Nanobody substitutions against a NodB homology domain

The target is a NodB homology domain-containing protein from Eubacteriales, possibly a single domain of it. The site spans helices, strands and loops, mixing aromatic and polar side chains. The structures and binding effects described here are computed, not measured.

Target sequence: MLSILKKKKVHVTFFMTGGWIEQYPDDVKAIAAAGHELGNHSENHKQMSTLSSEECKKELMTPHKKVKKLTGIDMKVFRPPYGDYNDTLITTVRECGYSPIQWDVDTHDVDSNTLLRAI

Starting nanobody (VHH): QVQLVETGGGLVQPGGSLRLSCTASGFFYIIEELTWYRQAPGKQRELVAVIAIRGGGTNYTDSVRGRFTISRDNTKNMVYLQMNSLKPEDTAVYYCNVLGYRSWGQGTQVTVSS

Predicted starting complex, target first:
């Protein structure tokens, strides 16, 4: 997949769980080195509308720290697992400096780092 | 080559059923979620159903819960949307997508009409 994106000069966002980051740390580095955006998909892929604000913060910041250690990058976009969200989750992720994203709006702009649309 | 193909749409009467299929080829890394979306004319695209590839957990938008079932065939790299008790409000083009992919397939038209 990375070779096709490089050939087309397309930059996309890869939303990763904490487990995926631990399983494929070299791929996380390769994705970043290719100029793609790294996105946060929680630590454990839970339905986060069932979690407290403190639990949501842990699910968000644990994979944040893993990526920071691997790449030096602070992730800024978050996709809720299952597309499941409530006001508590949205408030919590914004307080952590994140933009919550529900769906992708643009992959035809090959000259820019296009962000996914916020919720 | 990365490709999303939706099939199984058609014209049905209210109360009818359809089964949509999604083939997601060229995704060789572990994909966290596969999602069905729909878009009716003049409306924003909306999430319909999600399946987690690991563990098989699912979620649905409220308007389809209990009527639609998302499932995966572990042997065929296929994801399905079983749509029962269809209503005119379910009329839309249905799309599947994998998490983080920014391009869409052609979709499959579902029309629920008398």
């Amino acid at each position: 997949m990375l070779s096709i994106l490089k050939k087309k000069k397309v930059h996309v966002t890869f939303f990763m769980t904490g487990g995926w980051i631990e399983q494929y740390p070299d791929d996380v580095k390769a994705i970043a080195a290719a100029g793609h955006e790294l996105g946060n998909h929680s630590e454990n892929h839970k339905q986060m509308s069932t979690l407290s604000s403190e639990e949501c913060k842990k699910e968000l910041m644990t994979p944040h720290k893993k990526v920071k250690k691997l790449t030096g990058i602070d992730m800024k976009v978050f996709r809720p697992p299952y597309g499941d969200y409530n006001d508590t989750l949205i408030t919590t992720v914004r307080e952590c400096g994140y933009s919550p994203i529900q769906w992708d709006v643009d992959t035809h702009d090959v000259d820019s780092n296009t962000l996914l649309r916020a919720i | 080559q990365v490709q999303l193909v939706e099939t199984g749409g058609g014209l049905v009467q209210p109360g009818g059923s359809l089964r949509l299929s999604c083939t997601a080829s060229g995704f060789f890394y572990i994909i966290e979620e596969l999602t069905w979306y729909r878009q009716a004319p003049g409306k924003q695209r909306e999430l319909v159903a999600v399946i987690a590839i690991r563990g098989g957990g699912t979620n649905y938008t409220d308007s389809v819960r209990g009527r639609f079932t998302i499932s995966r065939d572990n042997t065929k790299n296929m994801v399905y949307l079983q749509m029962n008790s269809l209503k005119p409000e379910d009329t839309a083009v249905y799309y599947c997508n994998v998490l983080g992919y920014r391009s869409w397939g052609q979709g499959t038209q579902v029309t629920v009409s008398s």

Numbering runs sequentially along each chain, without an antibody scheme. Initially, the nanobody's CDR1 reaches target Met1, Trp20, His41 and His45, CDR2 covers target Tyr82, and CDR3 meets target Val12 and Phe15. Each step makes substitutions in the reference, the best nanobody so far.

Step 1, Thr58→Ala in CDR2, is predicted to impair binding. The threonine only grazes target Gln47 and Tyr82, yet the alanine variant cannot be docked reliably. Such faint contacts do not explain the loss, and the starting design remains the reference.

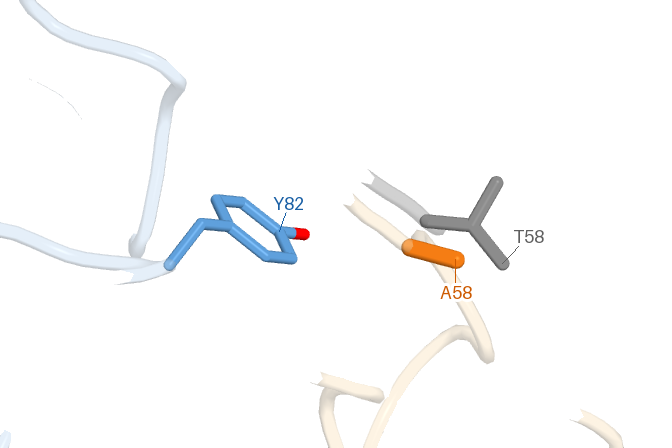
Thr58→Ala near target Tyr82, with the old side chain gray, the new one orange and target residues blue. The close-ups each come from a single predicted structure, whose polar contacts are dashed; the text counts only contacts that most of the models share.

Step 2, Glu32→Gln + Gly55→His + Gly100→Thr + Arg102→His, is predicted to stabilize the complex and becomes the reference. The pose shifts. In CDR1, Gln32 keeps a hydrogen bond to target Thr17 and now lies against target Met16 and Trp20, nonpolar neighbors that may suit an amide better than a charge. In CDR3, Thr100 gains target Phe14, while position 102 gives up its salt bridge to target Glu37. His55 makes only light contact. No single substitution can be credited.

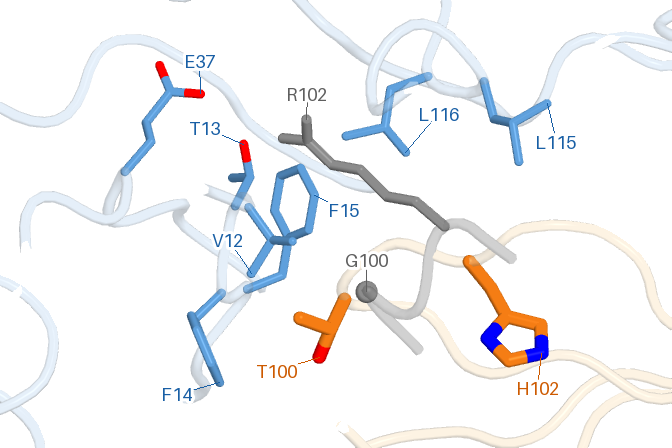
Arg102→His and Gly100→Thr with target Val12, Thr13, Phe14, Phe15 and Glu37.

Step 3, Tyr29→Arg + Ile30→Leu + Arg54→His, is predicted to improve binding and is carried forward. Arg29 still touches target Tyr24 and replaces tyrosine's hydrogen bond to target Asp27 with a salt bridge, a plausible contributor. Leu30 retains target Met1 and Trp20 but leaves Phe14. His54 stays against target Trp20 without arginine's hydrogen bond to target Gln23.

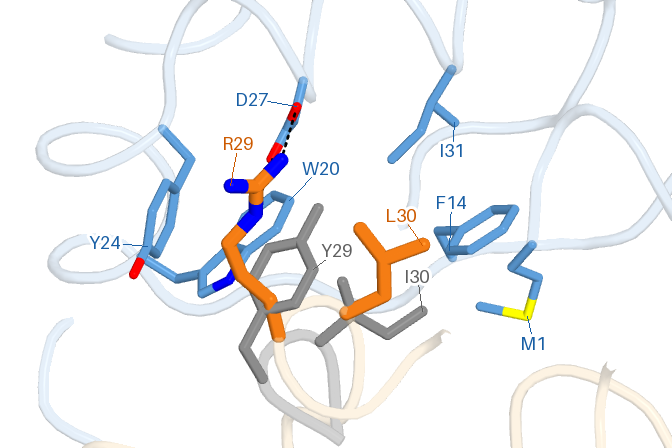
Tyr29→Arg and Ile30→Leu with target Met1, Trp20, Tyr24 and Asp27.

Step 4, Gln32→Phe + Thr58→Ile + Thr100→Ser, is predicted to destabilize the complex severely and is dropped. No dependable pose emerges. Phenylalanine cannot supply glutamine's side-chain hydrogen bonds to target Thr17, and serine offers target Phe14 less surface than threonine; either could matter.

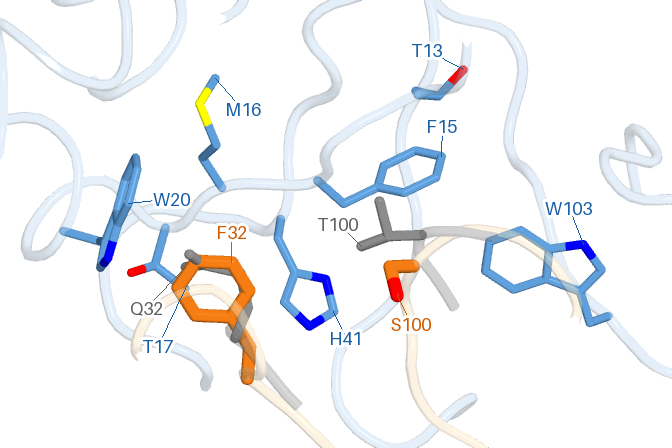
Gln32→Phe and Thr100→Ser with target Phe15, Met16, Thr17 and Trp20.

For step 5, Phe27→His + Arg29→Leu + Val50→Met + Ala52→Leu, the predicted effect is strongly negative, and the reference stands. The variant's placement is uncertain. Leucine at 29 cannot pair with target Asp27, and the larger residues at 50 and 52 may crowd target Tyr82 and His45.

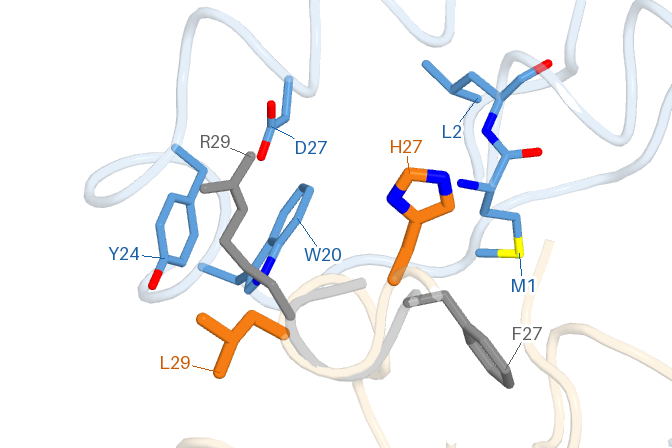
Arg29→Leu and Phe27→His, laid onto the reference pose, with target Met1, Trp20, Tyr24 and Asp27.

Step 6, Arg29→Tyr + Ala52→Asp + His55→Asn + His102→Arg, is predicted to be very harmful and is discarded. Asp52 gains a hydrogen bond to target His45, but the pose moves. Position 29 loses its salt bridge to target Asp27 and backbone hydrogen bond to target Trp20. Asn55 leaves target Thr17, Asn44 and His45, and Arg102 leaves target Trp103.

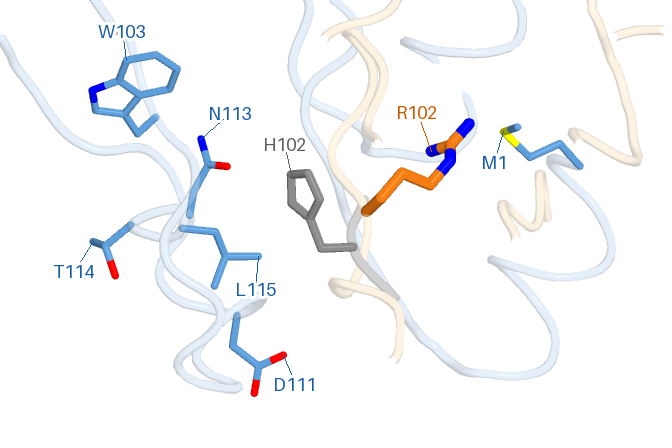
His102→Arg with target Met1, Trp103, Asp111 and Thr114.

Step 7, Phe27→Tyr + Ala52→Pro + Gly57→Thr + Ser103→Val, is predicted to impair binding greatly and is not kept. Pro52 and Thr57 add contact with target Tyr82, but Tyr27 loosens from target Met1. The unchanged nanobody Glu33 also loses its salt bridge to target Arg79, which may outweigh the gains.

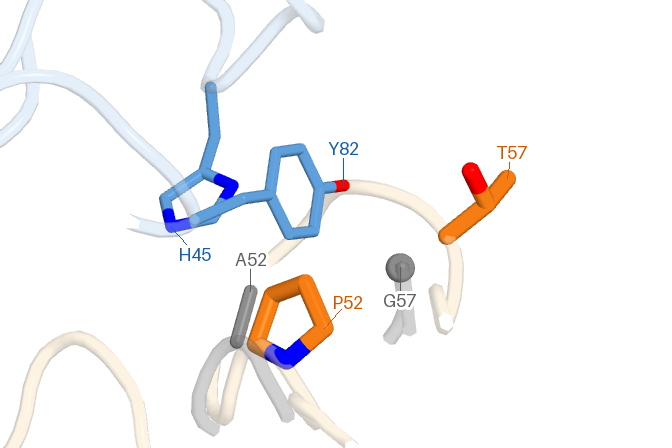
Ala52→Pro and Gly57→Thr with target His45 and Tyr82.

Step 8, Val98→Asp in CDR3, is predicted to be helpful and gives a new reference. Valine has no lasting target contact, and aspartate merely brushes target Trp103. The gain belongs to this substitution alone, but the contacts leave it unexplained; an effect on loop shape is possible.

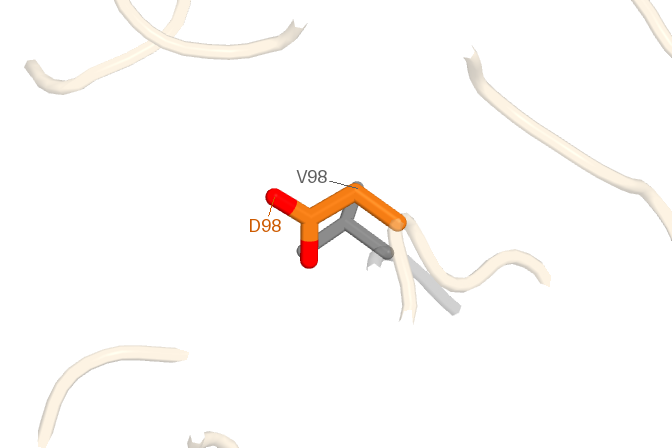
Val98→Asp, with no target residue close enough to be drawn.

Step 9, Glu33→Leu + Asp98→Pro + Thr100→Val + Tyr101→Phe, is predicted to be highly harmful, so the reference holds. The complex has no trustworthy arrangement. Leucine cannot reproduce Glu33's hydrogen bonds to target His41, His45 and the Tyr82 backbone, or its salt bridge to target Arg79. That is a likely cause, although CDR3 changes too.

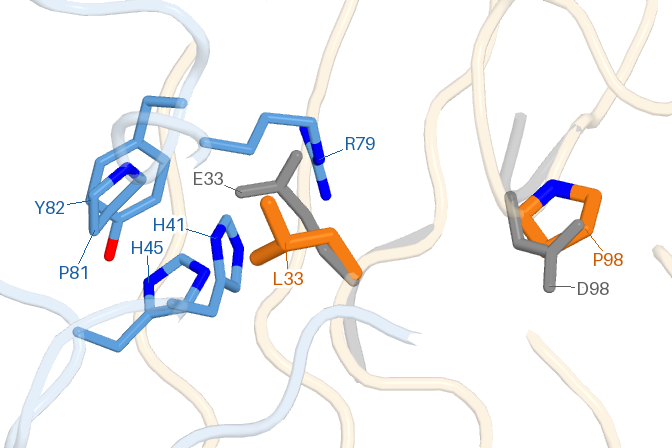
Glu33→Leu and Asp98→Pro, laid onto the reference pose, with target His41, His45, Arg79 and Tyr82.

Step 10, Thr58→Pro, is predicted to be harmless, with no clear gain, and is not adopted. Both residues only skim target Tyr82. Nanobody Gly57 gains a backbone hydrogen bond to that tyrosine while nanobody His55 leaves target His45, perhaps an even trade.

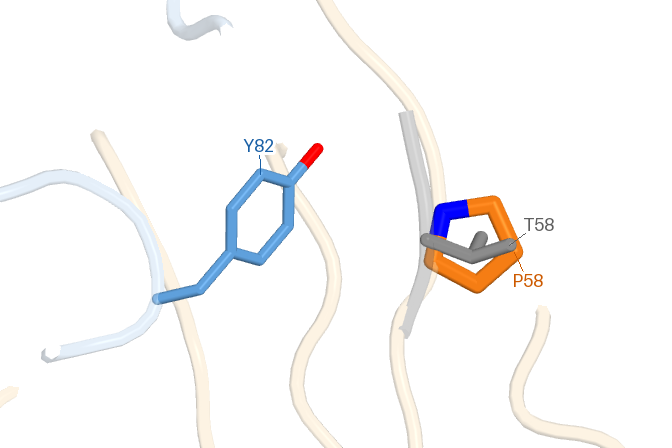
Thr58→Pro beside target Tyr82.

Step 11, Arg29→Phe + Glu33→Tyr + His55→Lys + Ser103→Arg, is predicted to destabilize the complex sharply and is set aside. No convincing pose is found. Aromatic rings replace the charged partners of target Asp27 and Arg79, so lost charge pairing is a reasonable suspect.

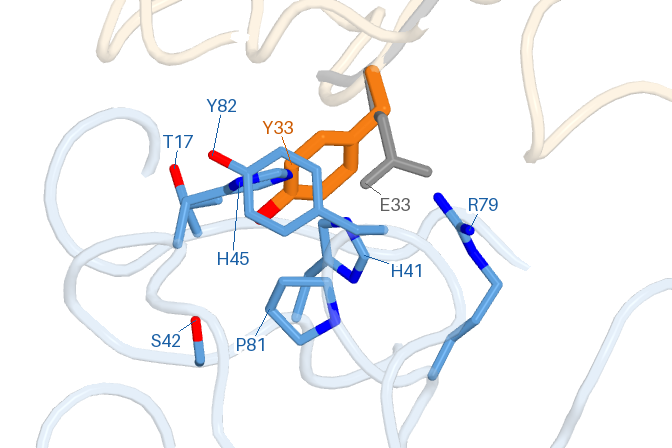
Glu33→Tyr, laid onto the reference pose, with target His41, His45, Arg79 and Tyr82.

In step 12, Gln32→Ile + Ala52→Tyr + Asn59→His, the predicted effect is heavily negative, and the reference is unchanged. Ile32 keeps target Met16 and Trp20 but loses the hydrogen bond to the target Thr17 backbone. Tyr52 and His59 form new hydrogen bonds to target Thr17 and Gln47. These apparently fail to compensate, and the salt bridge from nanobody Glu33 to target Arg79 disappears as well.

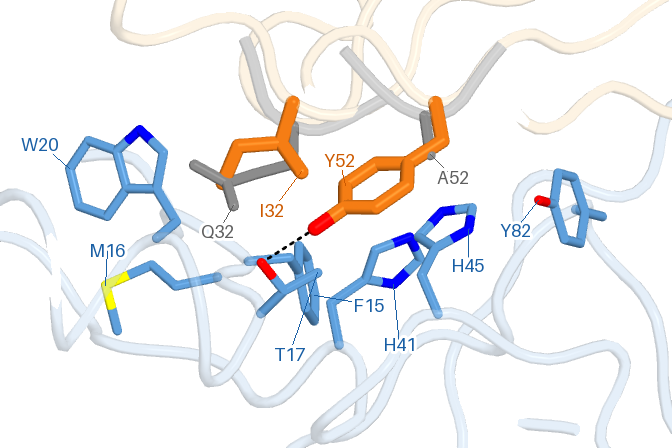
Gln32→Ile and Ala52→Tyr with target Met16, Thr17, Trp20 and His45.

Step 13, His55→Asp + Thr100→Gly + His102→Arg, is predicted to impair binding and is dropped. Asp55 still rests against target His45, and position 102 remains peripheral. The clearest change is that glycine, lacking a side chain, gives up threonine's contact with target Val12 and Phe14.

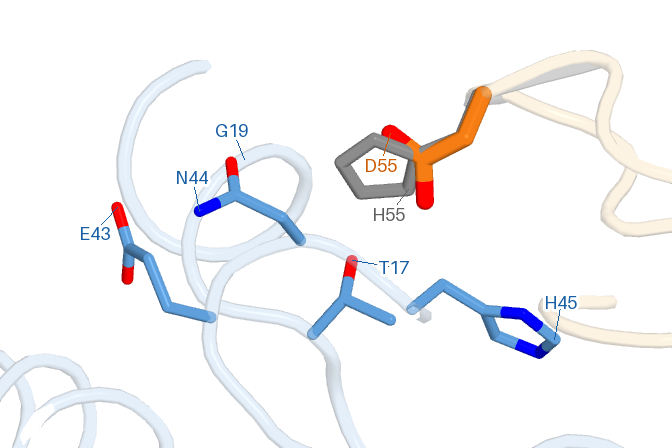
His55→Asp with target Thr17, Asn44 and His45.

Step 14, Thr100→Tyr, is predicted to be harmful, leaving Thr100 in the reference. Tyrosine keeps target Phe14, reaches target Trp103 and hydrogen-bonds to the target Phe15 backbone. However, it loses target Val12, and nanobody Val2 parts from target Met1. The ring may be too large for this spot.

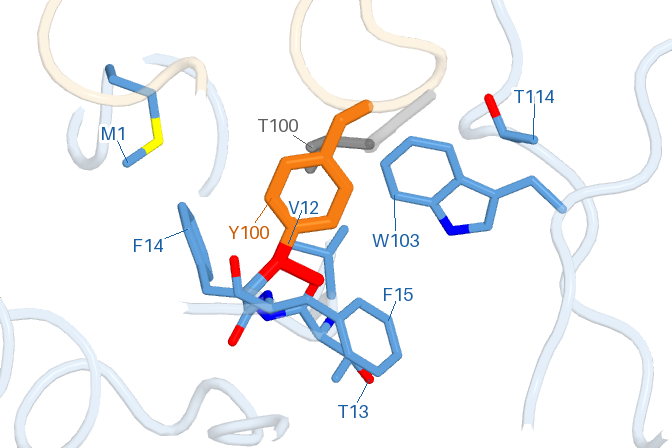
Thr100→Tyr with target Val12, Phe14, Phe15 and Trp103.

Step 15, Gln32→Leu + Ala52→Leu + Thr100→Val, is predicted to destabilize the complex greatly and is not retained. The binding pose is left unresolved. Position 32 again lacks a polar group for target Thr17, though added bulk near target His45 or the lost hydroxyl at 100 could also contribute.

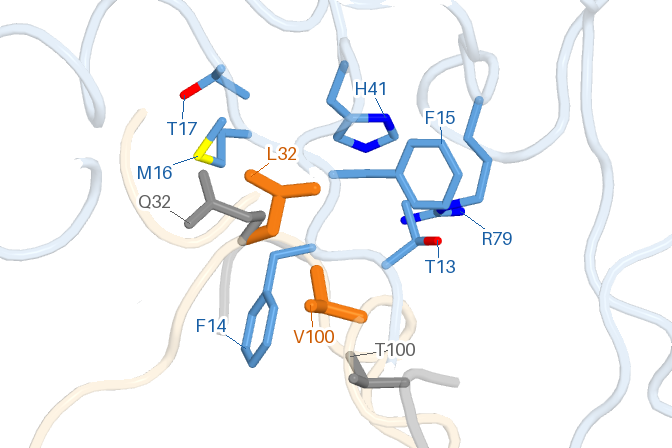
Gln32→Leu and Thr100→Val, laid onto the reference pose, with target Phe14, Met16 and Thr17.

For step 16, Asp98→Leu, the predicted effect is negative, so aspartate stays. Leucine loses even the faint contact with target Trp103. Aspartate thus fares better than both valine and leucine, suggesting a preference for polarity or charge that direct contacts do not account for.

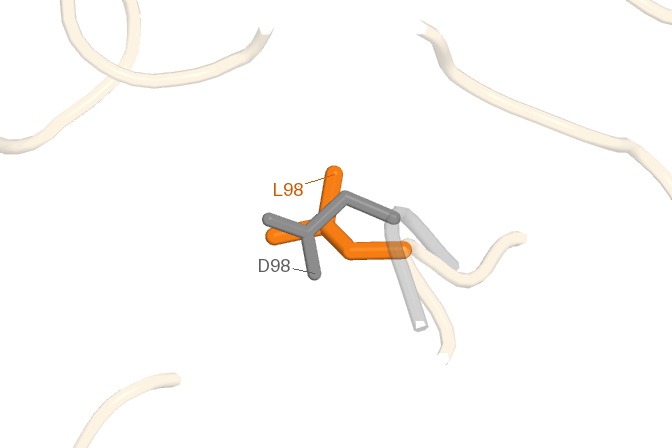
Asp98→Leu, with no target residue near enough to be drawn.

Step 17, Phe27→Leu + Thr58→His + Asp98→Arg + Ser103→Pro, is predicted to impair binding and is discarded. His58 gains a backbone hydrogen bond to target Tyr82, but nanobody positions 2, 27 and 30 all lose target Met1. That loss or the charge reversal at 98 may be responsible.

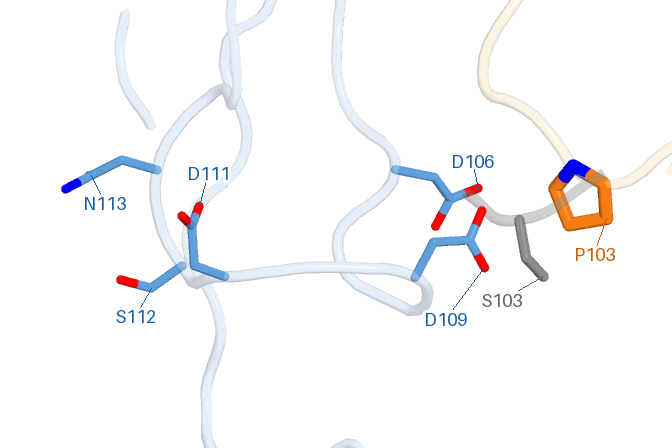
Ser103→Pro with target Asp106, Asp109 and Asp111.

The best design is the reference from step 8, carrying Tyr29→Arg + Ile30→Leu + Glu32→Gln + Arg54→His + Gly55→His + Val98→Asp + Gly100→Thr + Arg102→His. It is predicted to improve binding greatly over the start, although its modelled interface is only moderately certain.

Final nanobody: QVQLVETGGGLVQPGGSLRLSCTASGFFRLIQELTWYRQAPGKQRELVAVIAIHHGGTNYTDSVRGRFTISRDNTKNMVYLQMNSLKPEDTAVYYCNDLTYHSWGQGTQVTVSS

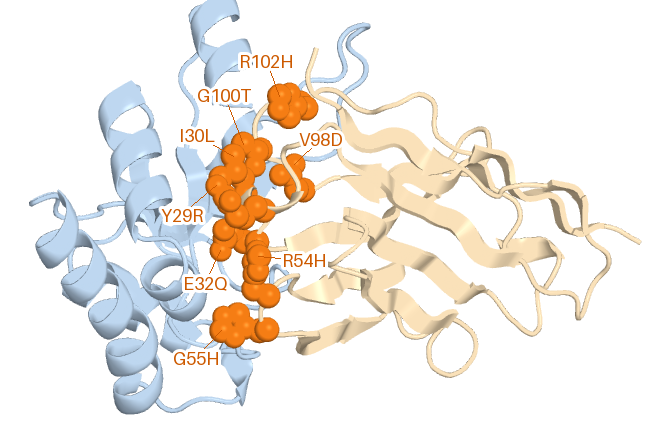
The final complex, with the target pale blue, the nanobody pale orange and side chains that differ from the start as orange spheres.

The predictions favor a binder whose CDR1 supplies specific polar partners: Glu33 for target His41, His45 and Arg79, Arg29 for target Asp27, and the Gln32 amide for target Thr17. Around them, nonpolar Val2, Phe27 and Leu30 cover target Met1, and His54 meets target Trp20. CDR2 appears best with small Ala52 by target His45, and Val50 and Asn59 against target Tyr82. In CDR3, the predictions favor Asp98 and a compact Thr100 against target Val12 and Phe14, flanked by Leu99 on target Trp103 and Tyr101 on target Leu5 and Val12.

They disfavor nonpolar replacements at nanobody positions 29, 32, 33 and 98, larger residues at 52, tyrosine at 100 and, in the starting design, alanine at 58. Only positions 58, 98 and 100 are tested alone, so the other preferences are inferred from combined substitutions or contacts. New hydrogen bonds often accompany worse predictions when established contacts are lost along the way.